A lysine sits on a helix of the site-specific integrase from Francisella tularensis, offering a positive charge beside a patch of aromatic side chains. This surface is the target of an antibody Fv. All structures here are computer models, and every effect on binding is predicted from them rather than measured.

Target sequence: GLSQNTISSYRTDLKFLQHYFAKTDLISLDFEQLYAFISYRSKIGYSSHSNARMISTLRKFYAWLISTGQTNHNPTAKLT

Starting Fv: VH: EVQLVQSGRGLVRPGGSLRLSCAASGFELEYYLMSWVRQGPGMGLEWVSTIGAKGNKAYYVDSVKGRFTISRDNSKDTLFLHMTSLRAEDTAVYYCAKDSYFGDDVLIFDSWGQGTLVTVSS VL: DIVMTQSPSTLSASVGDRVTITCRASQSIGSYLAWYQQKPGKAPKLLMYKASTLHTGVPSRFSGSGSGTEFTLTISSLQTDDFATYYCQKDSKRSATFGPGTKVEIK

Modelled complex:
């Protein structure tokens, strides 16, 4: 299985996502909302390395949502 | 409910030191930039300092650089301002202020502490 | 450095009046402007941001407009709760610059 550090990192990243979008359905987020989220993280002091990890987490999350039939839209395609 | 509760008033002589605290509740401090804003007697508002969410980056107005240190303890949801080499012109009410998510890439202060009066006089 | 000014510095008005407060920036700041209300002895309270977006819970009699260098805050029908000092704020990523304030007093 995945390492404890890997699982903990994904859990931490998704908690931030959920906290930032607490009043919004995460399934319905679009590219502009995710871009604003990454920009917010940069504003408050997260490094480019940390944001790259967050983008990786976001890609895995929406790929999982698509694979389970919960959406057919991937808002992460343009994130860099 | 979001609350920011600040330490009590301070009276100090010029050249002295004082540490202010601001305890947060109703939100998790670690997700937000935090700032100090001050207001001298009969004066307007002046931004003093901002600290990043992880506490590793801090920014100051020029008049306080080298004298004031902003810090945070996210495990206790507490913001601090350590003031040294205090001058008469530092006399003010000091507010802690919380940045919001909806300010895009700029500061918008959506919650404020009650203020702490700091008086620097002989 | 960007200088913020406000006019008038003091405004006397009666309940029911339409009140307009102006904030000017020395250089264009786009729409990155917030407005705050402060009553004596109390902390400032956020009214609106991005020049015209009302903060949650702010009464609809408050409105904002402007972009670039000139911005206005309008109170369509002044209430007793609205007698206060109003500050504009130019927004920056890690700092802020406030205008000098406009005091709205009972006539």

Binder residues carry H: for the heavy chain or L: for the light chain, and target residues have no prefix. Numbering runs sequentially along each chain, not by an antibody scheme.

At the start, the lysine, K43, forms a salt bridge with H:D99 in CDR-H3. CDR-H1 lies against F16, H19, K43 and I44, and CDR-H2 against I44 and Y46. Each design is built from and compared with the template, the best design so far.

Is H:G52->H with H:Y101->E predicted to hurt or help binding?

Result: It helps. In CDR-H2, glycine only grazes I44, whereas histidine rests on I44 and G45, plausibly filling empty space. In CDR-H3, glutamate keeps the tyrosine's contact with Y40 but gives up H19 and Y20, and H:Y32 now hydrogen-bonds to H19. Both mutations enter the template.

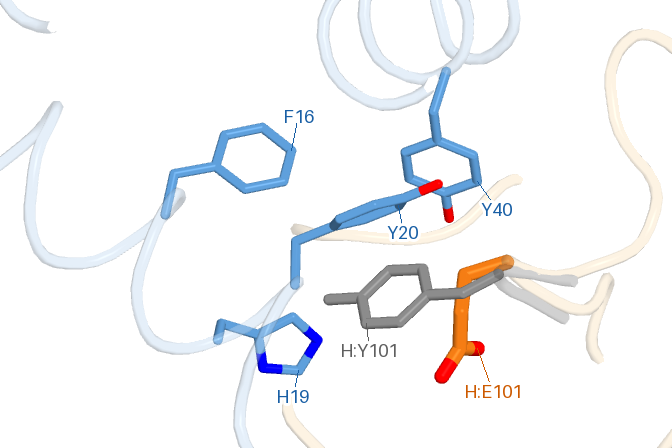
H:Y101->E, with the old side chain gray, the new one orange, and target residues F16, H19, Y20 and Y40 blue. Dashes in these pictures mark polar contacts in a single prediction; the text counts only contacts that most of the models share.

Would H:S100->D with L:R94->S be a step backward?

Result: Yes, predicted binding worsens. H:S100 makes a backbone hydrogen bond to K43 that the aspartate loses, and a new contact between H:F102 and Y20 apparently fails to compensate. L:R94 in CDR-L3 has no stable target contact in this template, nor does its replacement.

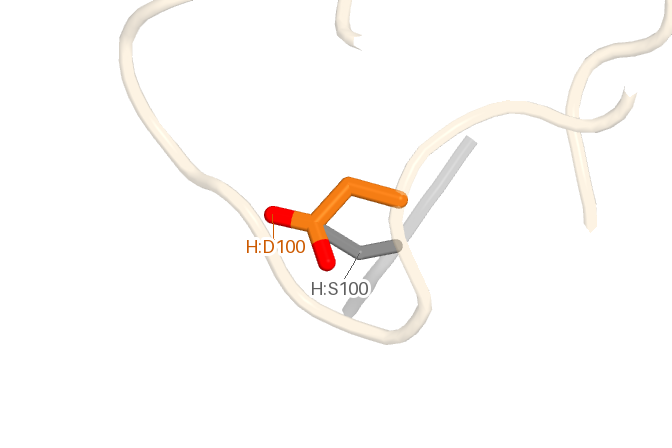
H:S100->D, with no target residue near enough to be drawn.

Which way do H:D104->V and H:L107->I shift predicted affinity?

Result: Upward; affinity likely rises. Within CDR-H3, valine keeps the backbone hydrogen bond to K43 and adds contact with A36, whose methyl group should suit a nonpolar neighbour better than a carboxylate. Position H:107 only brushes K43 either way, so valine is the likelier contributor, though it is not tested alone. Both are carried forward.

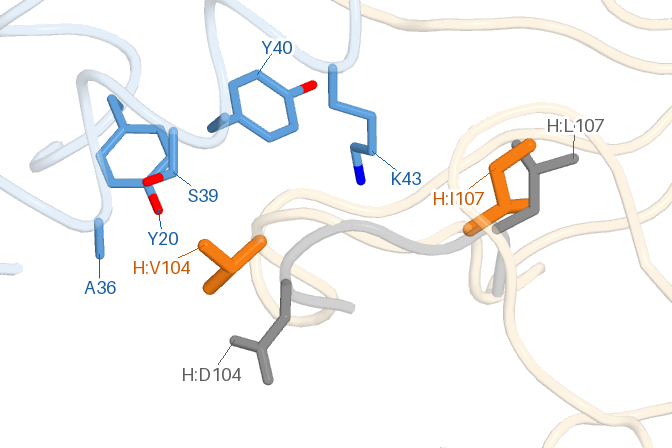
H:D104->V and H:L107->I near target Y20, A36, S39, Y40 and K43.

Could you please tell me whether the design with H:D99->Y and H:V106->M loses or gains affinity relative to the template?

Result: It loses a great deal of predicted affinity. Neutral tyrosine cannot replace the salt bridge to K43, and the backbone hydrogen bonds from H:100 and H:106 to that lysine also disappear. H:Y32 lets go of H19. H:F102 settles against H19, Y20 and Y40, seemingly a poor exchange.

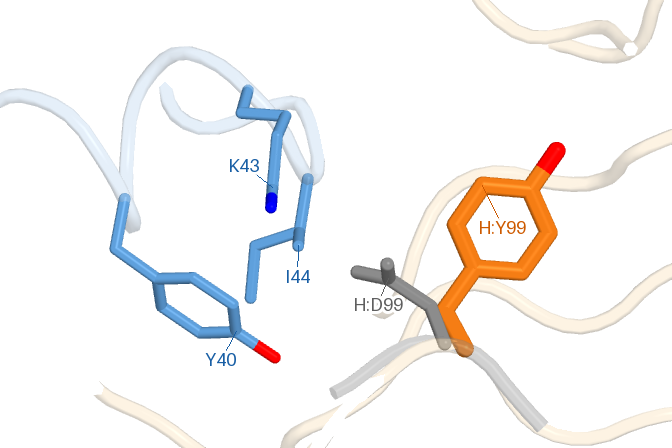
H:D99->Y near target Y40, K43 and I44.

Claim: the design with H:Y32->R, H:A53->R and H:S100->A binds about as well as the template. True or false?

Result: False; it is predicted to bind far worse. The original residues hydrogen-bond to H19, I44 and K43, respectively, so all three heavy-chain loops are altered at contact points. The model cannot place this design reliably, leaving its contacts unknown.

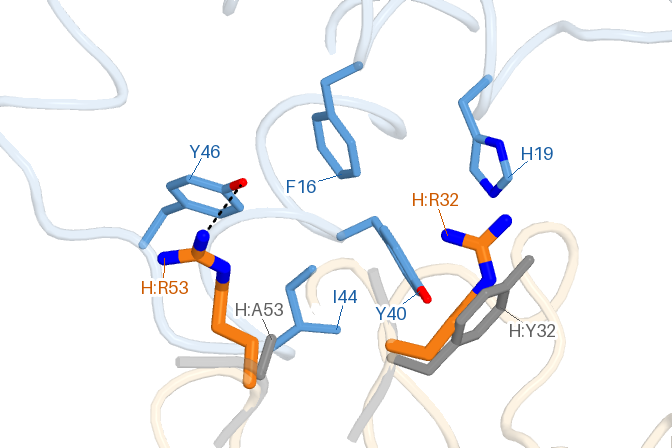
H:Y32->R and H:A53->R with target F16, H19, Y40, I44 and Y46.

In which direction do H:A53->W, H:E101->W and H:V106->E push binding?

Result: Sharply downward, by prediction. In the template, H:A53 pairs backbone to backbone with I44, H:E101 lies on Y20 and Y40, and the H:V106 backbone bonds to K43. Two tryptophans may be too bulky here, but no dependable pose emerges to confirm it.

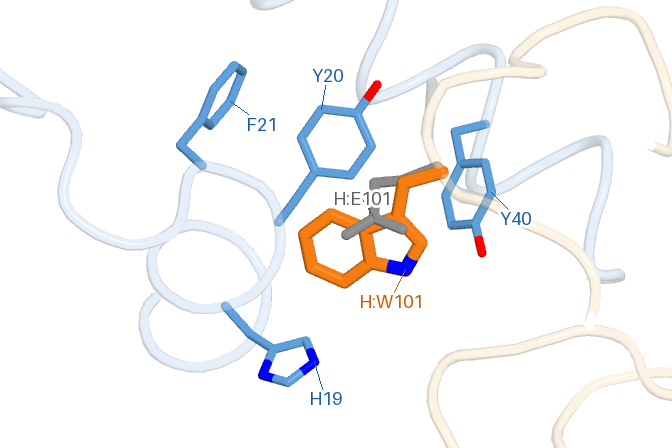
H:E101->W with target H19, Y20, F21 and Y40.

Do H:D99->Y, H:E101->I and H:V104->G hurt or help?

Result: They hurt predicted binding badly. Isoleucine preserves the contacts with Y20 and Y40, and tyrosine reaches Y40, but glycine gives up A36. K43 loses its salt bridge, its contact with H:L33 and its backbone hydrogen bonds from H:100, H:104 and H:106. Both designs lacking H:D99 shed bonds around K43, suggesting that the aspartate organizes this network.

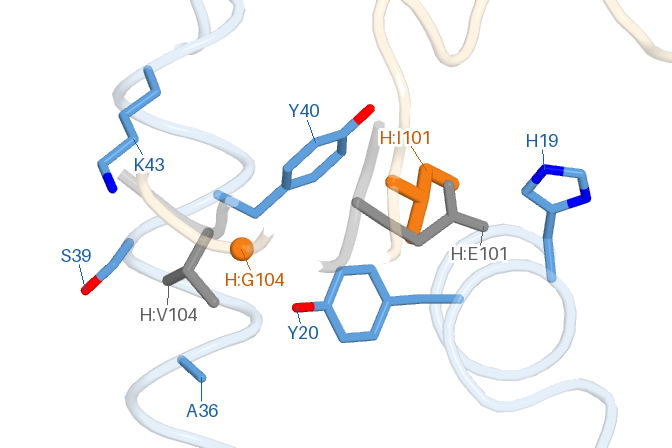
H:E101->I and H:V104->G near target H19, Y20, A36, S39, Y40 and K43.

Would combining H:A53->L, H:E101->I and H:V106->W set the binder back?

Result: Yes, computed binding worsens greatly. The replaced residues touch I44, Y20, Y40 and K43, and the new arrangement is too uncertain to describe. All three designs that enlarge H:A53 end this way, hinting at little room beside I44, although each has other mutations.

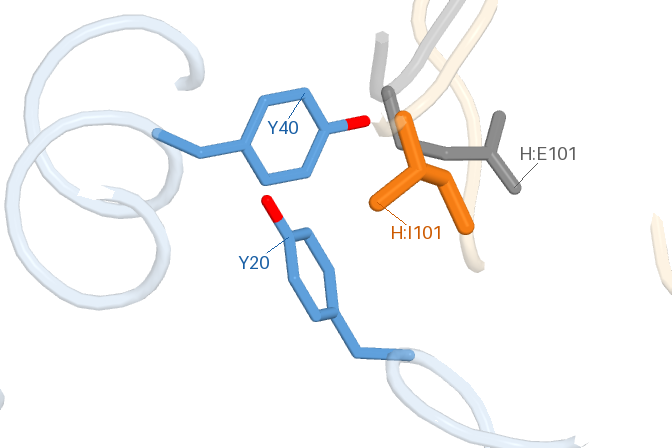
H:E101->I with target Y20 and Y40.

Can you predict how H:Y31->L and L:K93->Q shift affinity?

Result: Downward; predicted affinity drops steeply. In CDR-H1, leucine still meets F16 and H19 and keeps the backbone hydrogen bond to Y40, while L:93 stays at the fringe of K43. Only the backbone bond from H:V104 to K43 is lost, so the contacts hardly explain so large a drop.

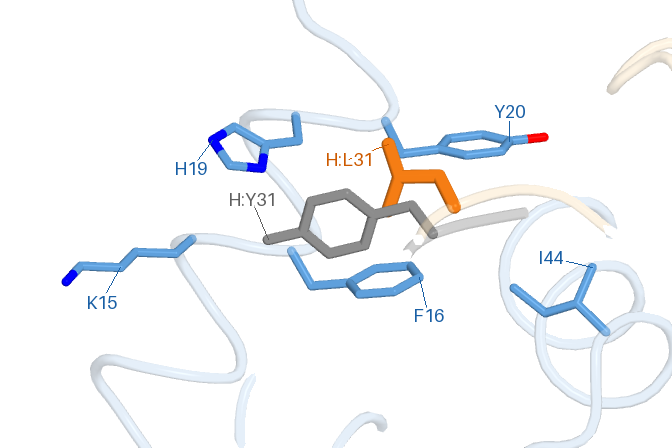
H:Y31->L near target K15, F16, H19, Y20 and I44.

Would you kindly say whether the design with H:G55->A, H:E101->P and H:V106->A loses or gains affinity?

Result: Neither gain nor loss is predicted. Position H:55 remains without a lasting contact, proline covers Y20 and Y40 as glutamate does, and H:A106 retains the backbone bond to K43. H:Y32 loses its packing on H19. The charge at H:101 appears dispensable, and the template stays as it is.

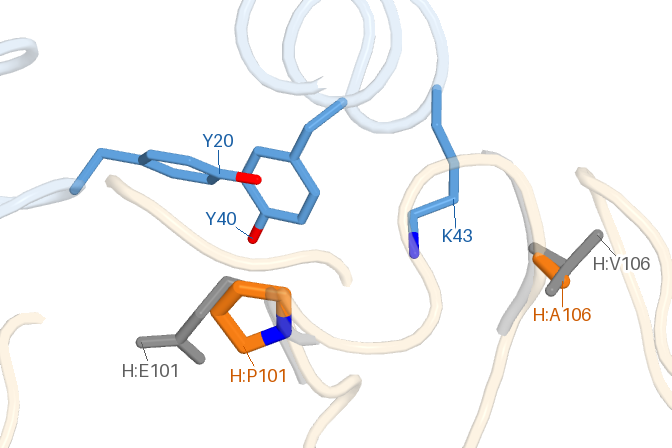
H:E101->P and H:V106->A near target Y20, Y40 and K43.

Claim: the design with H:H52->N and H:D105->A and the template bind about equally. True or false?

Result: False; the design binds worse in the model. Asparagine only skims I44 and G45, where the larger histidine ring sits snugly, and H:105 loses a faint contact with S39. Together with the earlier glycine, this suggests that H:52 needs enough bulk to reach the target.

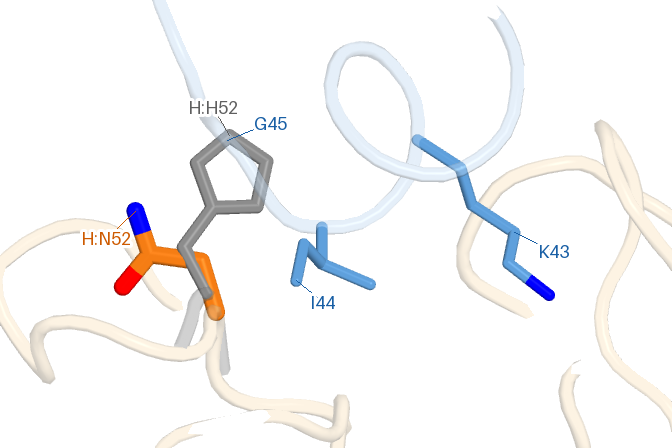
H:H52->N near target K43, I44 and G45.

Which way do H:Y31->W and H:D105->E push binding?

Result: Downward, according to the prediction. Tryptophan keeps the tyrosine's contacts with F16, H19 and Y40, and the longer glutamate makes firmer contact with S39. These contacts do not account for the decline.

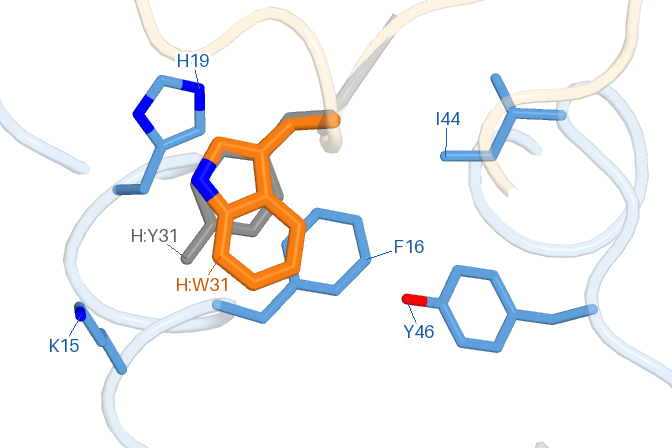
H:Y31->W near target K15, F16, H19, I44 and Y46.

Does pairing H:Y31->T with L:K93->P hurt or help?

Result: It hurts modelled binding severely. Threonine retains the old contacts and adds a hydrogen bond to H19, which H:E28 now touches too, but H:Y32 loses both its bond and its packing there. Proline, like the lysine it replaces, scarcely reaches K43, though it may reshape CDR-L3. Either mutation could be responsible.

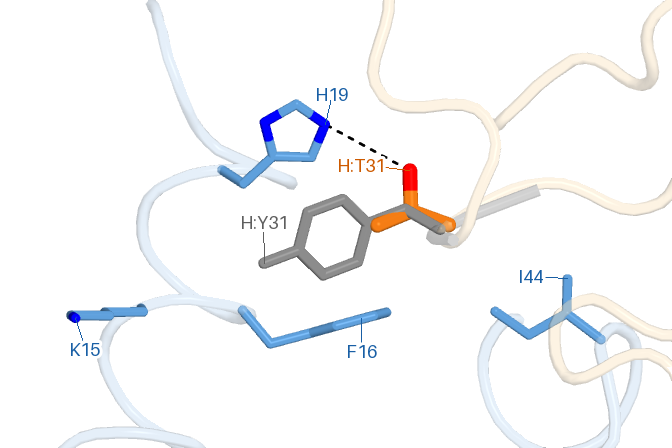
H:Y31->T near target K15, F16, H19 and I44.

Would H:Y32->S, H:D105->W and H:V106->F be a step backward?

Result: Yes, binding is expected to worsen. Serine loses the tyrosine's hold on H19. Tryptophan gains packing on Y35 and S39, H:V104 also reaches S39, and phenylalanine keeps the backbone bond to K43. Another such bond passes from H:V104 to H:G103. The loss at H19 plausibly outweighs the added contacts.

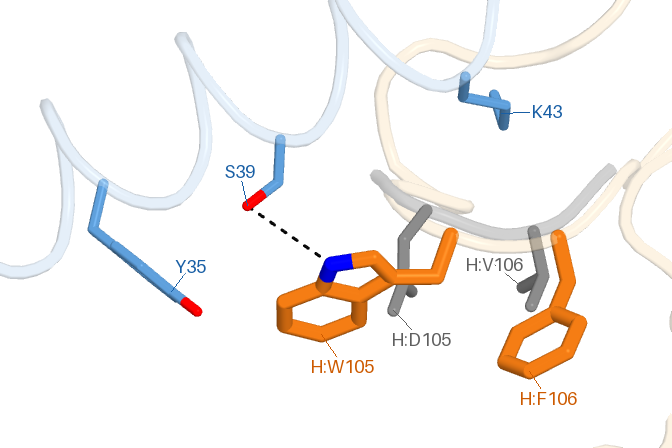
H:D105->W and H:V106->F near target Y35, S39 and K43.

In what direction would you expect H:K54->L, H:G103->V and H:V106->A to shift affinity?

Result: Upward; predicted affinity rises. Leucine replaces lysine against Y46, offering the ring a wholly nonpolar partner. H:A106 keeps its backbone bond to K43, and H:V103 takes over the one from H:V104, which now also lies on S39 and Y40. H:E101 leaves Y20. No single mutation can be credited, and all three join the template.

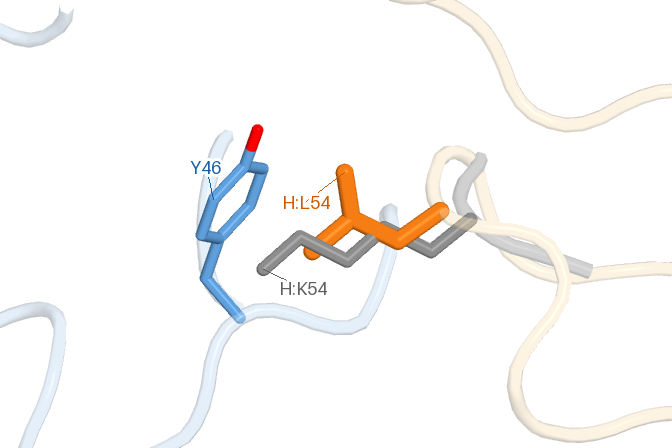
H:K54->L beside target Y46.

Could you tell me, please, whether the design with H:Y32->M and H:L33->Q loses or gains affinity?

Result: It loses heavily in predicted affinity. Methionine abandons H19, and glutamine touches I44 but no longer K43. Trading an aromatic ring and a nonpolar branch for flexible chains probably loosens the fit of CDR-H1, despite a new backbone bond from H:E101 to Y20.

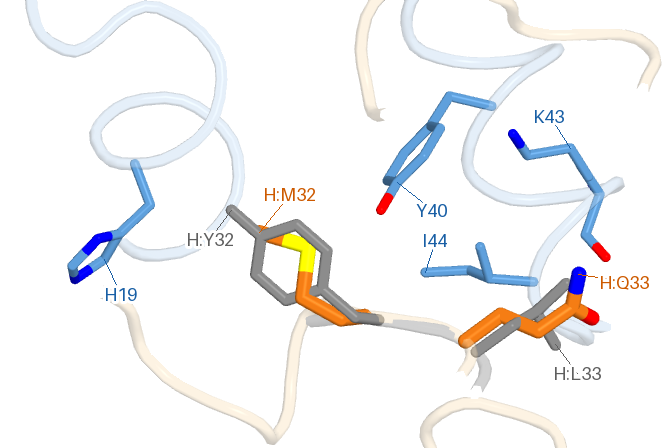
H:L33->Q and H:Y32->M near target H19, Y40, K43 and I44.

Claim: the design with H:L54->R and H:V104->P binds about as well as the template. True or false?

Result: True, they are predicted to bind about equally. Arginine rests on Y46, as leucine and lysine do, perhaps because each has a hydrocarbon stretch. Proline keeps A36 and Y40 but drops S39, while H:E101 regains Y20. Neither mutation is kept.

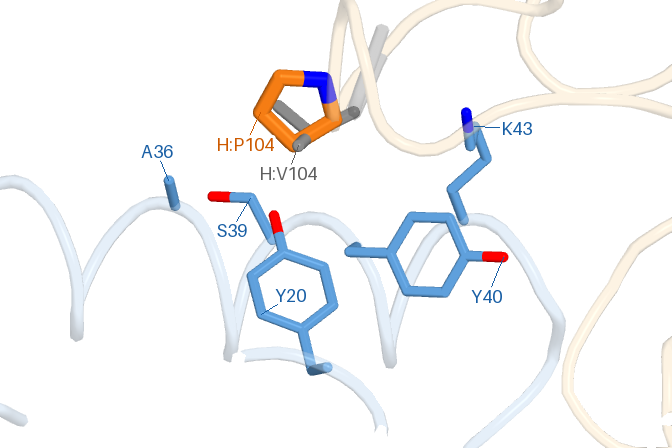
H:V104->P near target Y20, A36, S39, Y40 and K43.

In which direction do H:Y31->S, H:Y32->N and H:S100->R push binding?

Result: Far downward, in the computed comparison. The mutations remove both rings covering F16 and H19, and put a positive charge on a residue whose backbone bonds to K43. Lost packing and repulsion are both plausible, but there is no trustworthy pose to inspect.

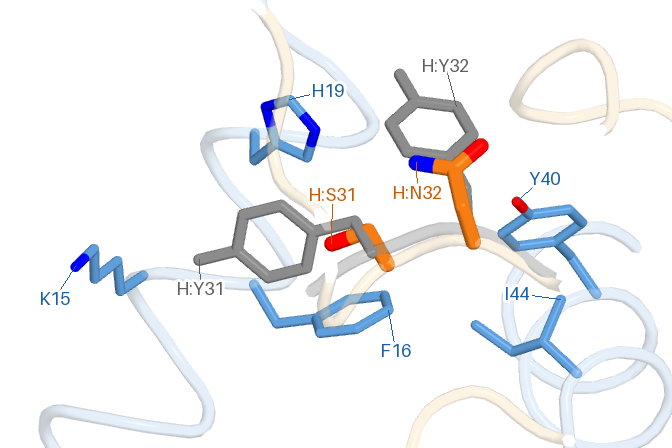
H:Y31->S and H:Y32->N with target K15, F16, H19, Y40 and I44.

The best design overall carries H:G52->H, H:K54->L, H:Y101->E, H:G103->V, H:D104->V, H:V106->A and H:L107->I, with the light chain unchanged. It is predicted to bind far better than the starting Fv, and its interface is modelled with confidence.

Final Fv: VH: EVQLVQSGRGLVRPGGSLRLSCAASGFELEYYLMSWVRQGPGMGLEWVSTIHALGNKAYYVDSVKGRFTISRDNSKDTLFLHMTSLRAEDTAVYYCAKDSEFVVDAIIFDSWGQGTLVTVSS VL: DIVMTQSPSTLSASVGDRVTITCRASQSIGSYLAWYQQKPGKAPKLLMYKASTLHTGVPSRFSGSGSGTEFTLTISSLQTDDFATYYCQKDSKRSATFGPGTKVEIK

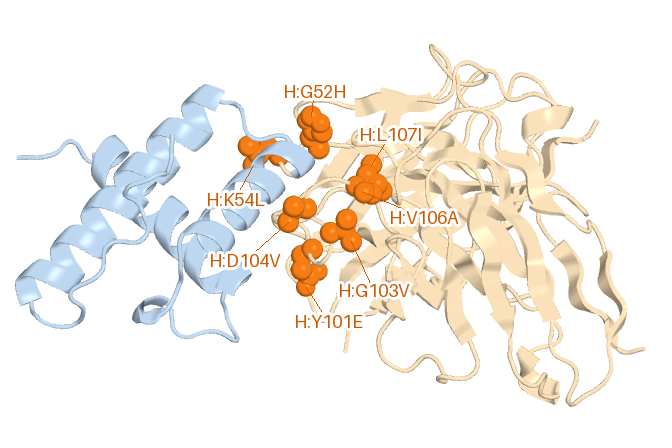
The whole final complex, with the target pale blue, the binder pale orange, and side chains that differ from the start as orange spheres.

What does this target want from a binder?

The predictions favor surrounding K43 with an aspartate at H:99, a leucine at H:33, and backbone hydrogen bonds from H:100, H:103 and H:106. They favor tyrosines at H:31 and H:32 over the F16 and H19 patch, histidine at H:52 against I44 and G45, a small residue at H:53, and a compact nonpolar one at H:104 beside A36. There is more latitude at H:54 (leucine or arginine), H:101 (glutamate or proline) and H:106 (valine or alanine).

Because the mutations come in groups, each preference is an inference. The predictions argue most strongly against losing the salt bridge, replacing H:S100 or either CDR-H1 tyrosine, and enlarging H:A53. They also suggest leaving L:K93 alone, and keeping the hold on K43 and H19 rather than trading it for extra packing elsewhere.